Student: The target is a DUF4258 domain-containing protein.

Target sequence: MDIKKIQTKIKSGEYEISYHAEKERYAEDIDIHDLETAILNGEILEEYVHDPRGPSCLILGYSKGRPIHIVCGYTKTGWIRIITVYIPKAPKWIDEKTRAKGEKNGS

Starting minibinder: SMEEIVERVLEKVLARLRAFKKRNPGATYWQIEDAFYMFADEVLLELGVPEEDHKEVEERVFERVFGFTPEGRPVPKEPLFDVGYSAYQN

The predicted pose of the binder on its target:
């Protein structure tokens, strides 16, 4: 996946947000501008080429001084699908770029 | 225990998801996943699962249902829910 192509889709509004991602972002007080800002200044940390839903990736970005993780892929129509959004925290993450070793698991 | 909670939630979510698929045989994968989270929310509230456990329970149930993590990484267990080949075509 290509961060520049993703950012272009975000700028043009060609994205959708999953039910799960909406729930997660509301829980962390991440509004739409926070989400967009984080992607637009973001970098890809991990790629999930074997995702059964199609290729997806983890983006790290920032808004209002908070690191935000965004997992996204593509729809069949070529839009970005925002799959999940969260603030990286212990125990799964040592810091916003470093996954905890042996902590297990699920992200 | 977390294991007991996961099994109780899993049973109820699977039942609702299977009924959903019967009512919506043309449902896309993304519609099925959205339905999953809606049903998981309902069941977690119904069973009185503490809010601090919701995320972990949802993740474990998701993995058992679909056979991959919410982030799309495969897990070693066979999925318990048959999404159907055509659902992945969209």
């Amino acid at each position: 996946m290509d961060i520049k192509k993703i950012q272009t889709k975000i700028k043009s509004g060609e994205y959708e947000i999953s039910y799960h991602a909406e729930k997660e972002r509301y829980a962390e007080d991440i509004d739409i501008h926070d989400l967009e800002t984080a992607i637009l200044n973001g970098e890809i940390l991990e790629e999930y080429v074997h995702d059964p839903r199609g290729p997806s990736c983890l983006i790290l970005g920032y808004s209002k001084g908070r690191p935000i993780h965004i997992v996204c892929g593509y729809t069949k129509t070529g839009w970005i699908r925002i799959i999940t959004v969260y603030i990286p925290k212990a125990p799964k993450w040592i810091d916003e770029k470093t996954r905890a070793k042996g902590e297990k698991n699920g992200s | 225990s977390m294991e007991e909670i996961v099994e109780r939630v899993l049973e109820k979510v699977l039942a609702r998801l299977r009924a959903f698929k019967k009512r919506n045989p043309g449902a896309t994968y993304w519609q099925i996943e959205d339905a999953f989270y809606m049903f998981a929310d309902e069941v977690l509230l119904e069973l009185g699962v503490p809010e601090e456990d919701h995320k972990e329970v949802e993740e474990r149930v998701f993995e058992r249902v679909f056979g991959f993590t919410p982030e799309g990484r495969p897990v070693p267990k066979e999925p318990l829910f048959d999404v159907g080949y055509s659902a992945y075509q969209n």

All structures and binding effects here are computed predictions, untested by experiment. What does Y29F do in the first trial?

Tutor: Predicted affinity is about the same, so the starting design remains the template, the design each trial builds on. Either ring rests against target R53, suggesting that the hydroxyl adds little. Binder E33 also gains a salt bridge to target R81, without evident benefit.

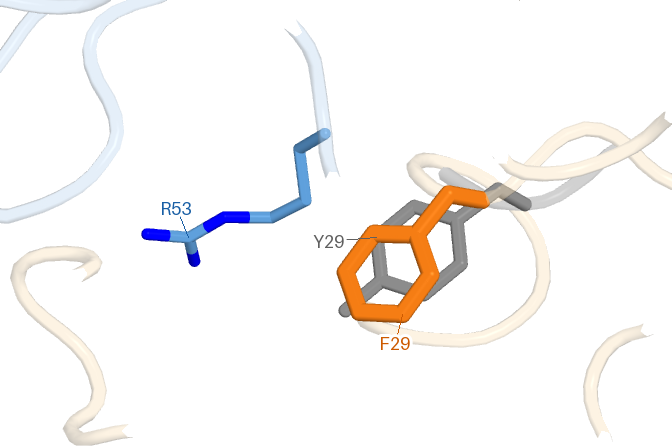
Y29F beside target R53, with the old side chain gray, the new one orange and target residues blue. In every panel, a dashed line is a polar contact in that particular model; some don't hold up in repeat predictions, and the text doesn't count them.

Student: What about N90Q, at the binder's C-terminus?

Tutor: Predicted binding is essentially unchanged, and the template stays. Both amides only graze target K76.

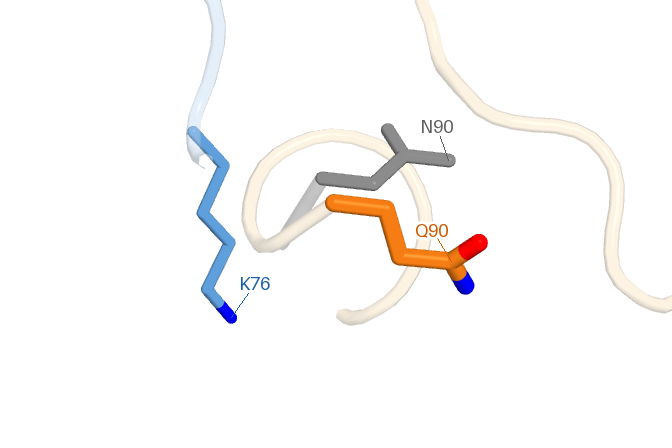
N90Q beside target K76.

Student: How does the loop mutation F68K fare?

Tutor: The modelled interaction gets weaker, so F68 stays. Its ring packs against target P52 and R53, whereas lysine only brushes them and neighboring D51. Lost packing probably outweighs a new contact between binder R73 and target R99.

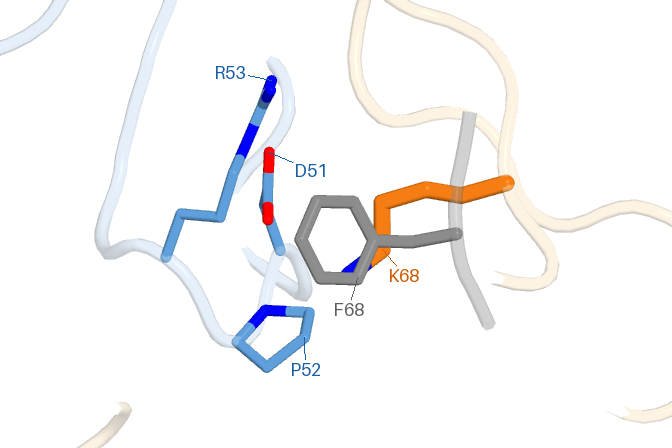
F68K with target D51, P52 and R53.

Student: And D41W, in helix 2?

Tutor: Predicted affinity is lower, and the mutation is dropped. D41 hydrogen-bonds to target Y19 and forms a salt bridge with target K23. A bulky, neutral indole cannot supply that charge pairing, though the variant's placement is too uncertain to describe its contacts.

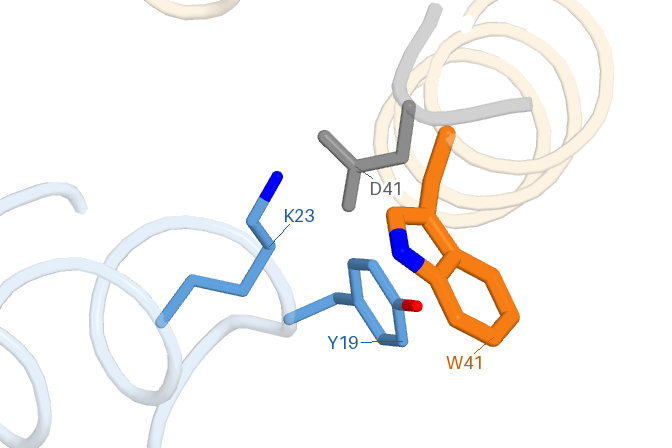
D41W with target Y19 and K23.

Student: What happens with W30Y, on the same helix?

Tutor: Predicted binding is much stronger, and this becomes the template. Tryptophan lies against target R53, R81 and I83. Tyrosine keeps the arginine contacts, trades I83 for target T75 and hydrogen-bonds to the backbone of target Y74, while its own backbone bonds to R81. The smaller, hydroxyl-tipped ring seems to suit this partly polar site. Elsewhere, binder Y29, E33 and R73 gain contacts with target P52, R81 and R99, respectively.

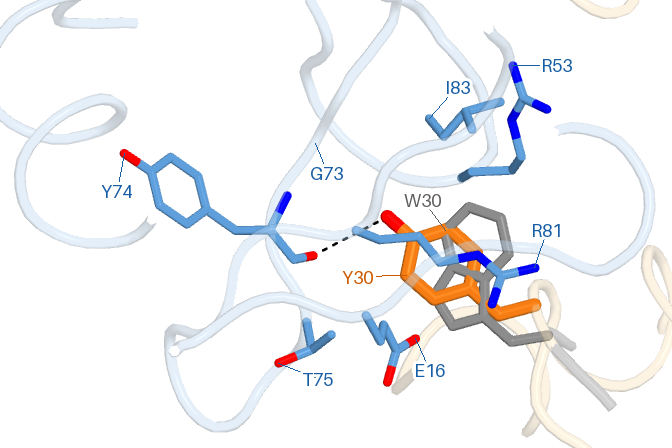
W30Y with target R53, Y74, T75, R81 and I83.

Student: What does E33D do?

Tutor: Predicted affinity is higher, so D33 joins the template. Both acids bridge from helix 2 to target R53 and R81. Binder Y30 gains packing on target I83, while binder N90 loses a hydrogen bond to the R53 backbone. The shorter acid may hold the same charge pairs with less flexibility.

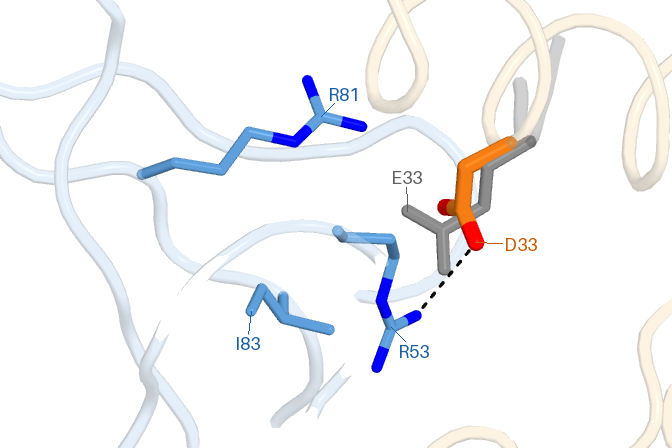
E33D with target R53, R81 and I83.

Student: The next trial combines A15P, Y37F, E58L and P76D. What is the result?

Tutor: The modelled interaction gets stronger, and all four enter the template. F37 packs against target Y19 and H20 as tyrosine does. In helix 3, L58 gives up a salt bridge to target K23, while position 15 in helix 1 and loop position 76 have no lasting target contact before or after. Binder N90 regains its bond to target R53, and binder D41 loses packing on K23. These contacts don't clearly explain the gain, and no single mutation can be credited.

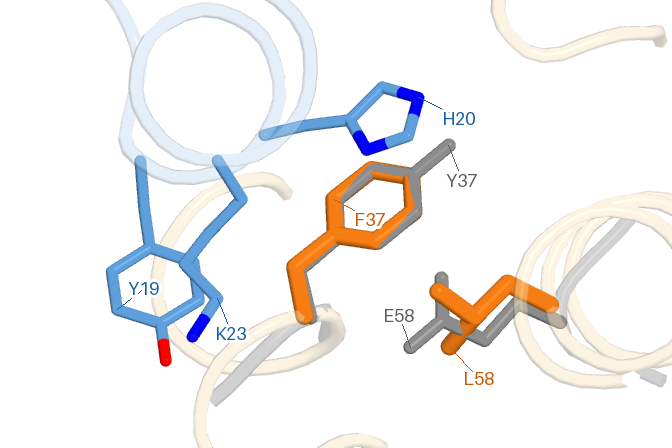
Y37F and E58L with target Y19, H20 and K23.

Student: How about Y30Q, D41Y, T69E and N90E?

Tutor: Predicted binding is much weaker, so none is kept. The binder shifts, and Q30 retains target R81 but loses R53, Y74 and T75. Y41 lies against target Y19 and K23 without aspartate's hydrogen bond or salt bridge. E90 loses the bond to target R53, and position 69 stays marginal. The lost polar contacts plausibly matter together.

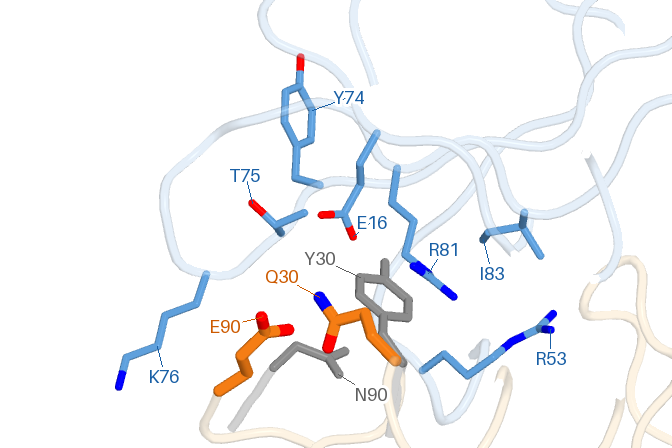
Y30Q and N90E with target R53, Y74, T75 and R81.

Student: And T69D, R73E, V75G and Q89L?

Tutor: Predicted affinity is far lower, and the template stands. Binder D69, E71 and E73 all gain salt bridges to target K92, E73 also pairs with target R99, and the L89 backbone bonds to target K76. However, binder E59 loses K92, and binder positions 71 and 73 lose packing on target V71 and Y48. Position 75 stays off the interface. Crowded acids or a flexible glycine may unsettle the loop, so extra salt bridges need not mean a gain.

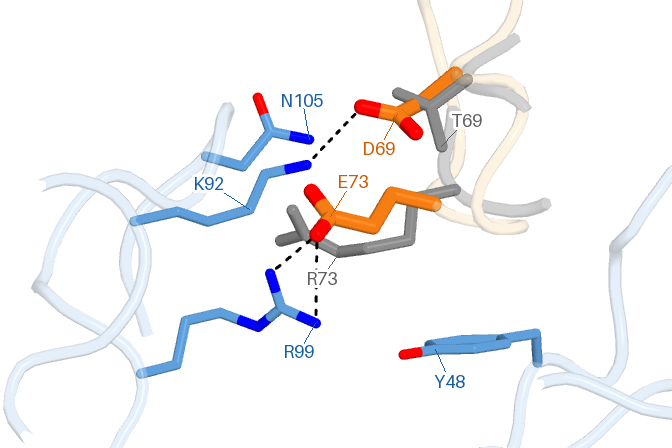
R73E and T69D with target Y48, K92, R99 and N105.

Student: What comes of Y29E, D33K, R73Q and Q89M?

Tutor: The modelled interaction gets much weaker, and the set is discarded. No reliable binding arrangement emerges. D33K puts a positive charge where an acid pairs with target R53 and R81, making repulsion a likely contributor, but the packing side chains of binder Y29 and R73 are replaced too.

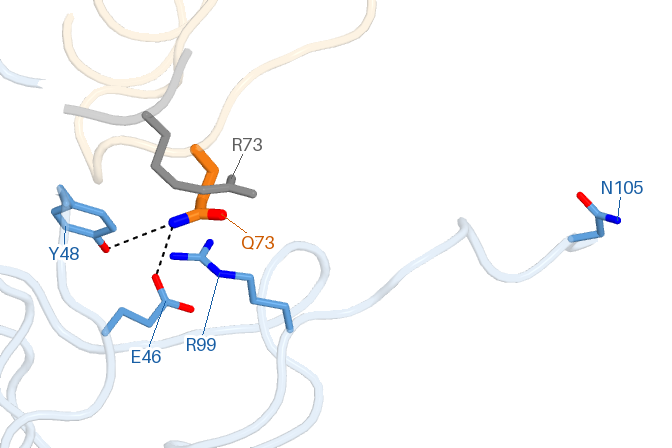
R73Q with target E46, Y48, R99 and N105.

Student: What about D33K with F37H, E63D and E71N?

Tutor: Again predicted binding is far weaker, leaving the template as it is. The new contacts are uncertain. The shared charge reversal is suspect, although changing F37, which rests on target Y19 and H20, or E71, which rests on target V71, may contribute.

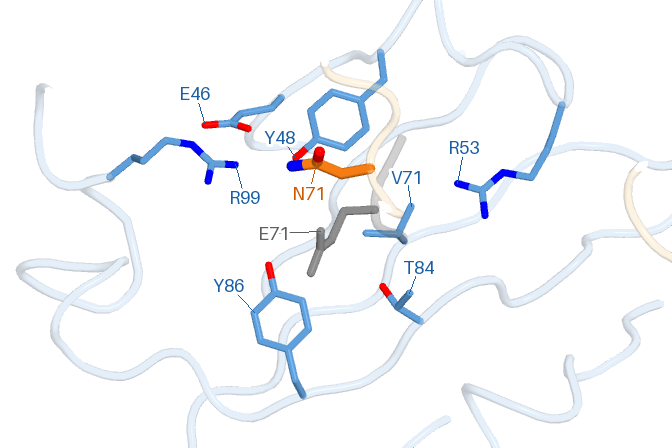
E71N, overlaid on the template's pose, with target Y48, R53, V71 and Y86.

Student: How does F68V do?

Tutor: Predicted affinity is lower, so phenylalanine stays. Valine reaches target P52 but not R53, and binder N90 loses its bond to R53. Together with F68K, this suggests that a broad ring is useful for covering both target residues.

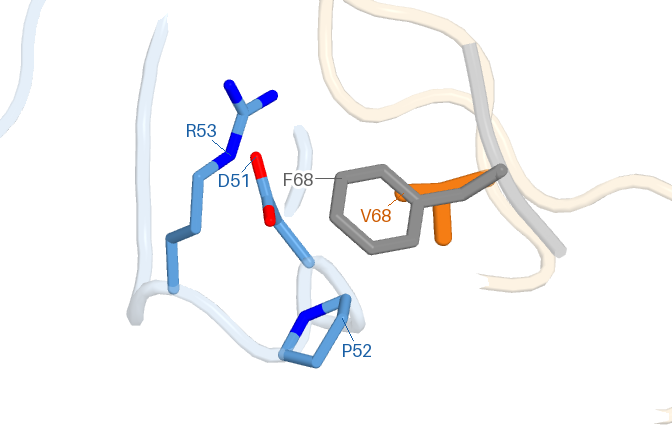
F68V with target D51, P52 and R53.

Student: And Y29W?

Tutor: The modelled interaction holds about steady, and the template keeps Y29. Tryptophan preserves packing on target P52 and R53 and adds a hydrogen bond to the P52 backbone. The position appears tolerant of different aromatic rings.

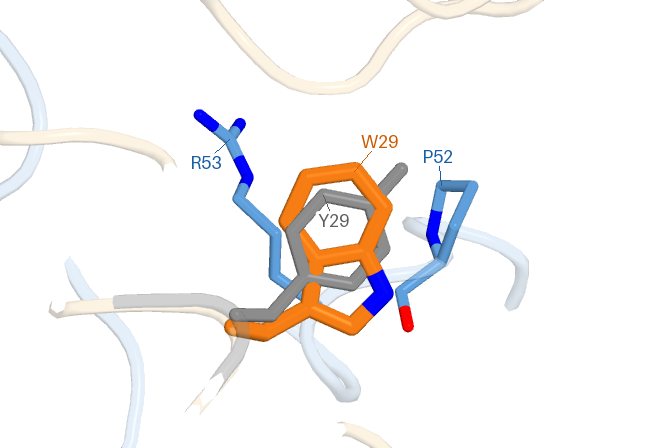
Y29W with target P52 and R53.

Student: What does F62L do in helix 3?

Tutor: Predicted binding is much weaker, so F62 is retained. It only grazes target R53, and leucine makes no lasting contact, which hardly explains so large an effect. Binder E71 and R73 also lose packing on target V71 and Y48, so the ring may support their loop from within the binder.

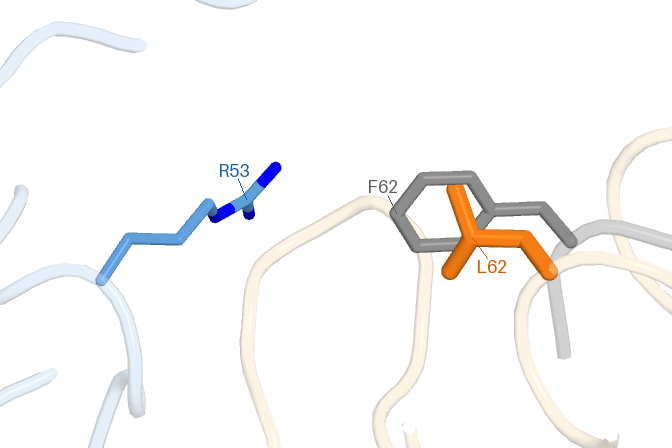
F62L beside target R53.

Student: What happens with Y30A, D33R, R60H and E63T?

Tutor: Predicted affinity is much lower, and none carries forward. The binder cannot be placed reliably. In the template, positions 60 and 63 have little or no target contact, so the likelier causes are removing the Y30 ring and facing target R53 and R81 with another arginine.

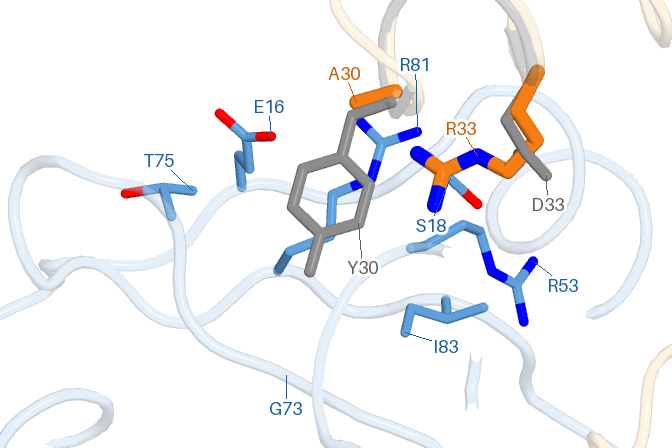
Y30A and D33R, overlaid on the template's pose, with target R53, T75, R81 and I83.

Student: And Y29N, Y30E, F37Y and E59D?

Tutor: The modelled interaction gets weaker, so the template is unchanged. E30 swaps the backbone bond with target Y74 for one with K76, loses packing on target R53 and sits near the like-charged target E16. N29 bonds to the R53 backbone but loses target P52. Y37 and D59 keep their partners, and binder E71 and Y85 gain contacts. Lost aromatic packing and repulsion may outweigh those additions.

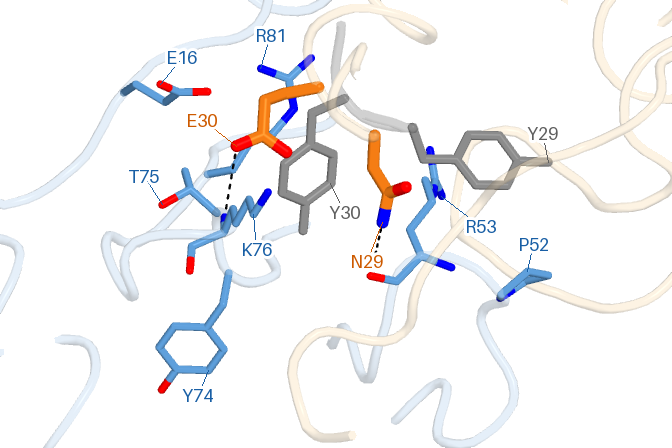
Y30E and Y29N with target E16, P52, R53, Y74 and K76.

Student: How do F37A, D41L, F62I and F68A fare?

Tutor: Predicted binding is far weaker, and all are dropped. There is no dependable structure to interpret, but the set removes three rings and the acid that pairs with target K23. The result agrees with the single mutations at binder positions 41, 62 and 68.

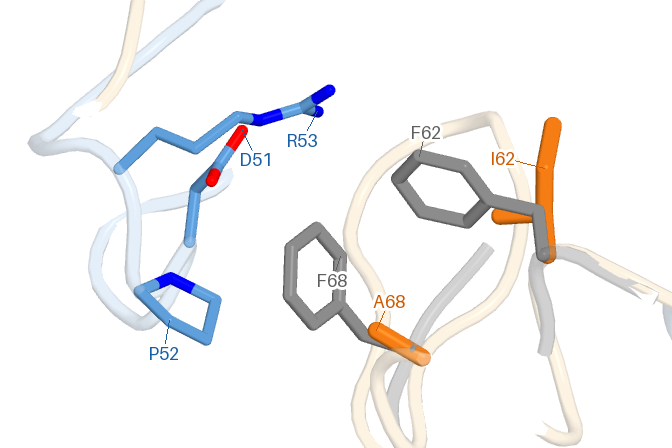
F68A and F62I, overlaid on the template's pose, with target D51, P52 and R53.

Student: What about E56H, in helix 3?

Tutor: Predicted affinity is about level, so E56 stays. Glutamate has no persistent target contact, and histidine merely brushes the target's terminal G106 and S107.

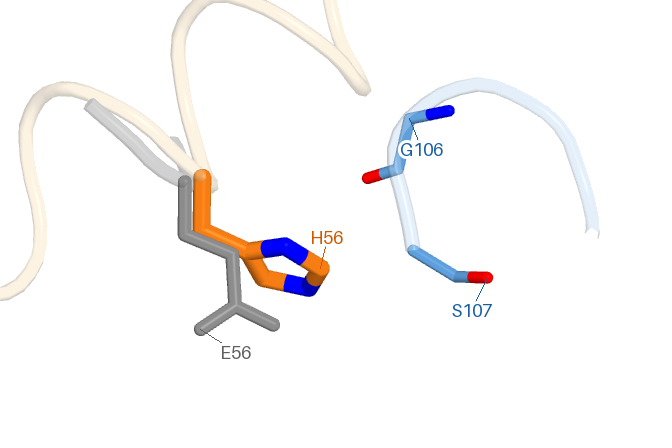
E56H with target G106 and S107.

Student: Which design is best overall?

Tutor: The template carrying A15P, W30Y, E33D, Y37F, E58L and P76D, whose predicted binding is much stronger than the starting design's.

Final sequence: SMEEIVERVLEKVLPRLRAFKKRNPGATYYQIDDAFFMFADEVLLELGVPEEDHKEVLERVFERVFGFTPEGRPVDKEPLFDVGYSAYQN

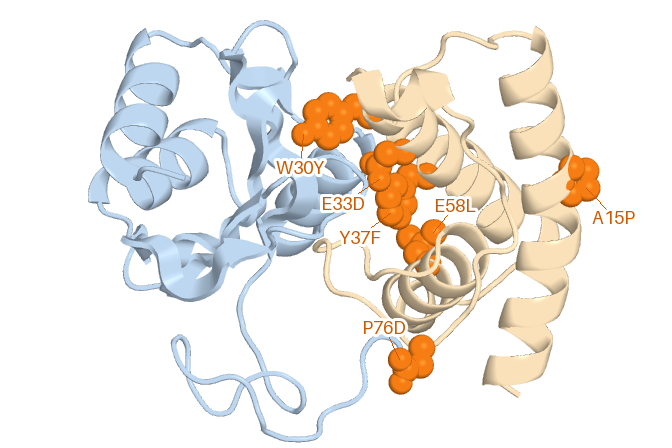
The final complex, with the target pale blue, the binder pale orange and side chains that differ from the start as orange spheres.

Student: So what does this target want from a binder?

Tutor: The predictions favor aromatic rings and short acids along helix 2. Single mutations support tyrosine at 30, reaching the backbone of target Y74, and aspartates at 33, pairing with target R53 and R81, and at 41, engaging target Y19 and K23. Binder D34, F37 and M38 also gather around Y19, and binder K55 and E59 pair with target E24 and K92, though none of these is tested alone.

The target's P52 and R53 loop favors phenylalanine at binder position 68 and accepts several aromatics at 29. Binder F62 is worth keeping despite its slight contact. The predictions argue against smaller or charged replacements for F68 and bulky neutral residues at 41. Less directly, through combined mutations, they disfavor positive charge at 33, losing the ring at 30 and crowding acids into the binder loop from 69 to 73.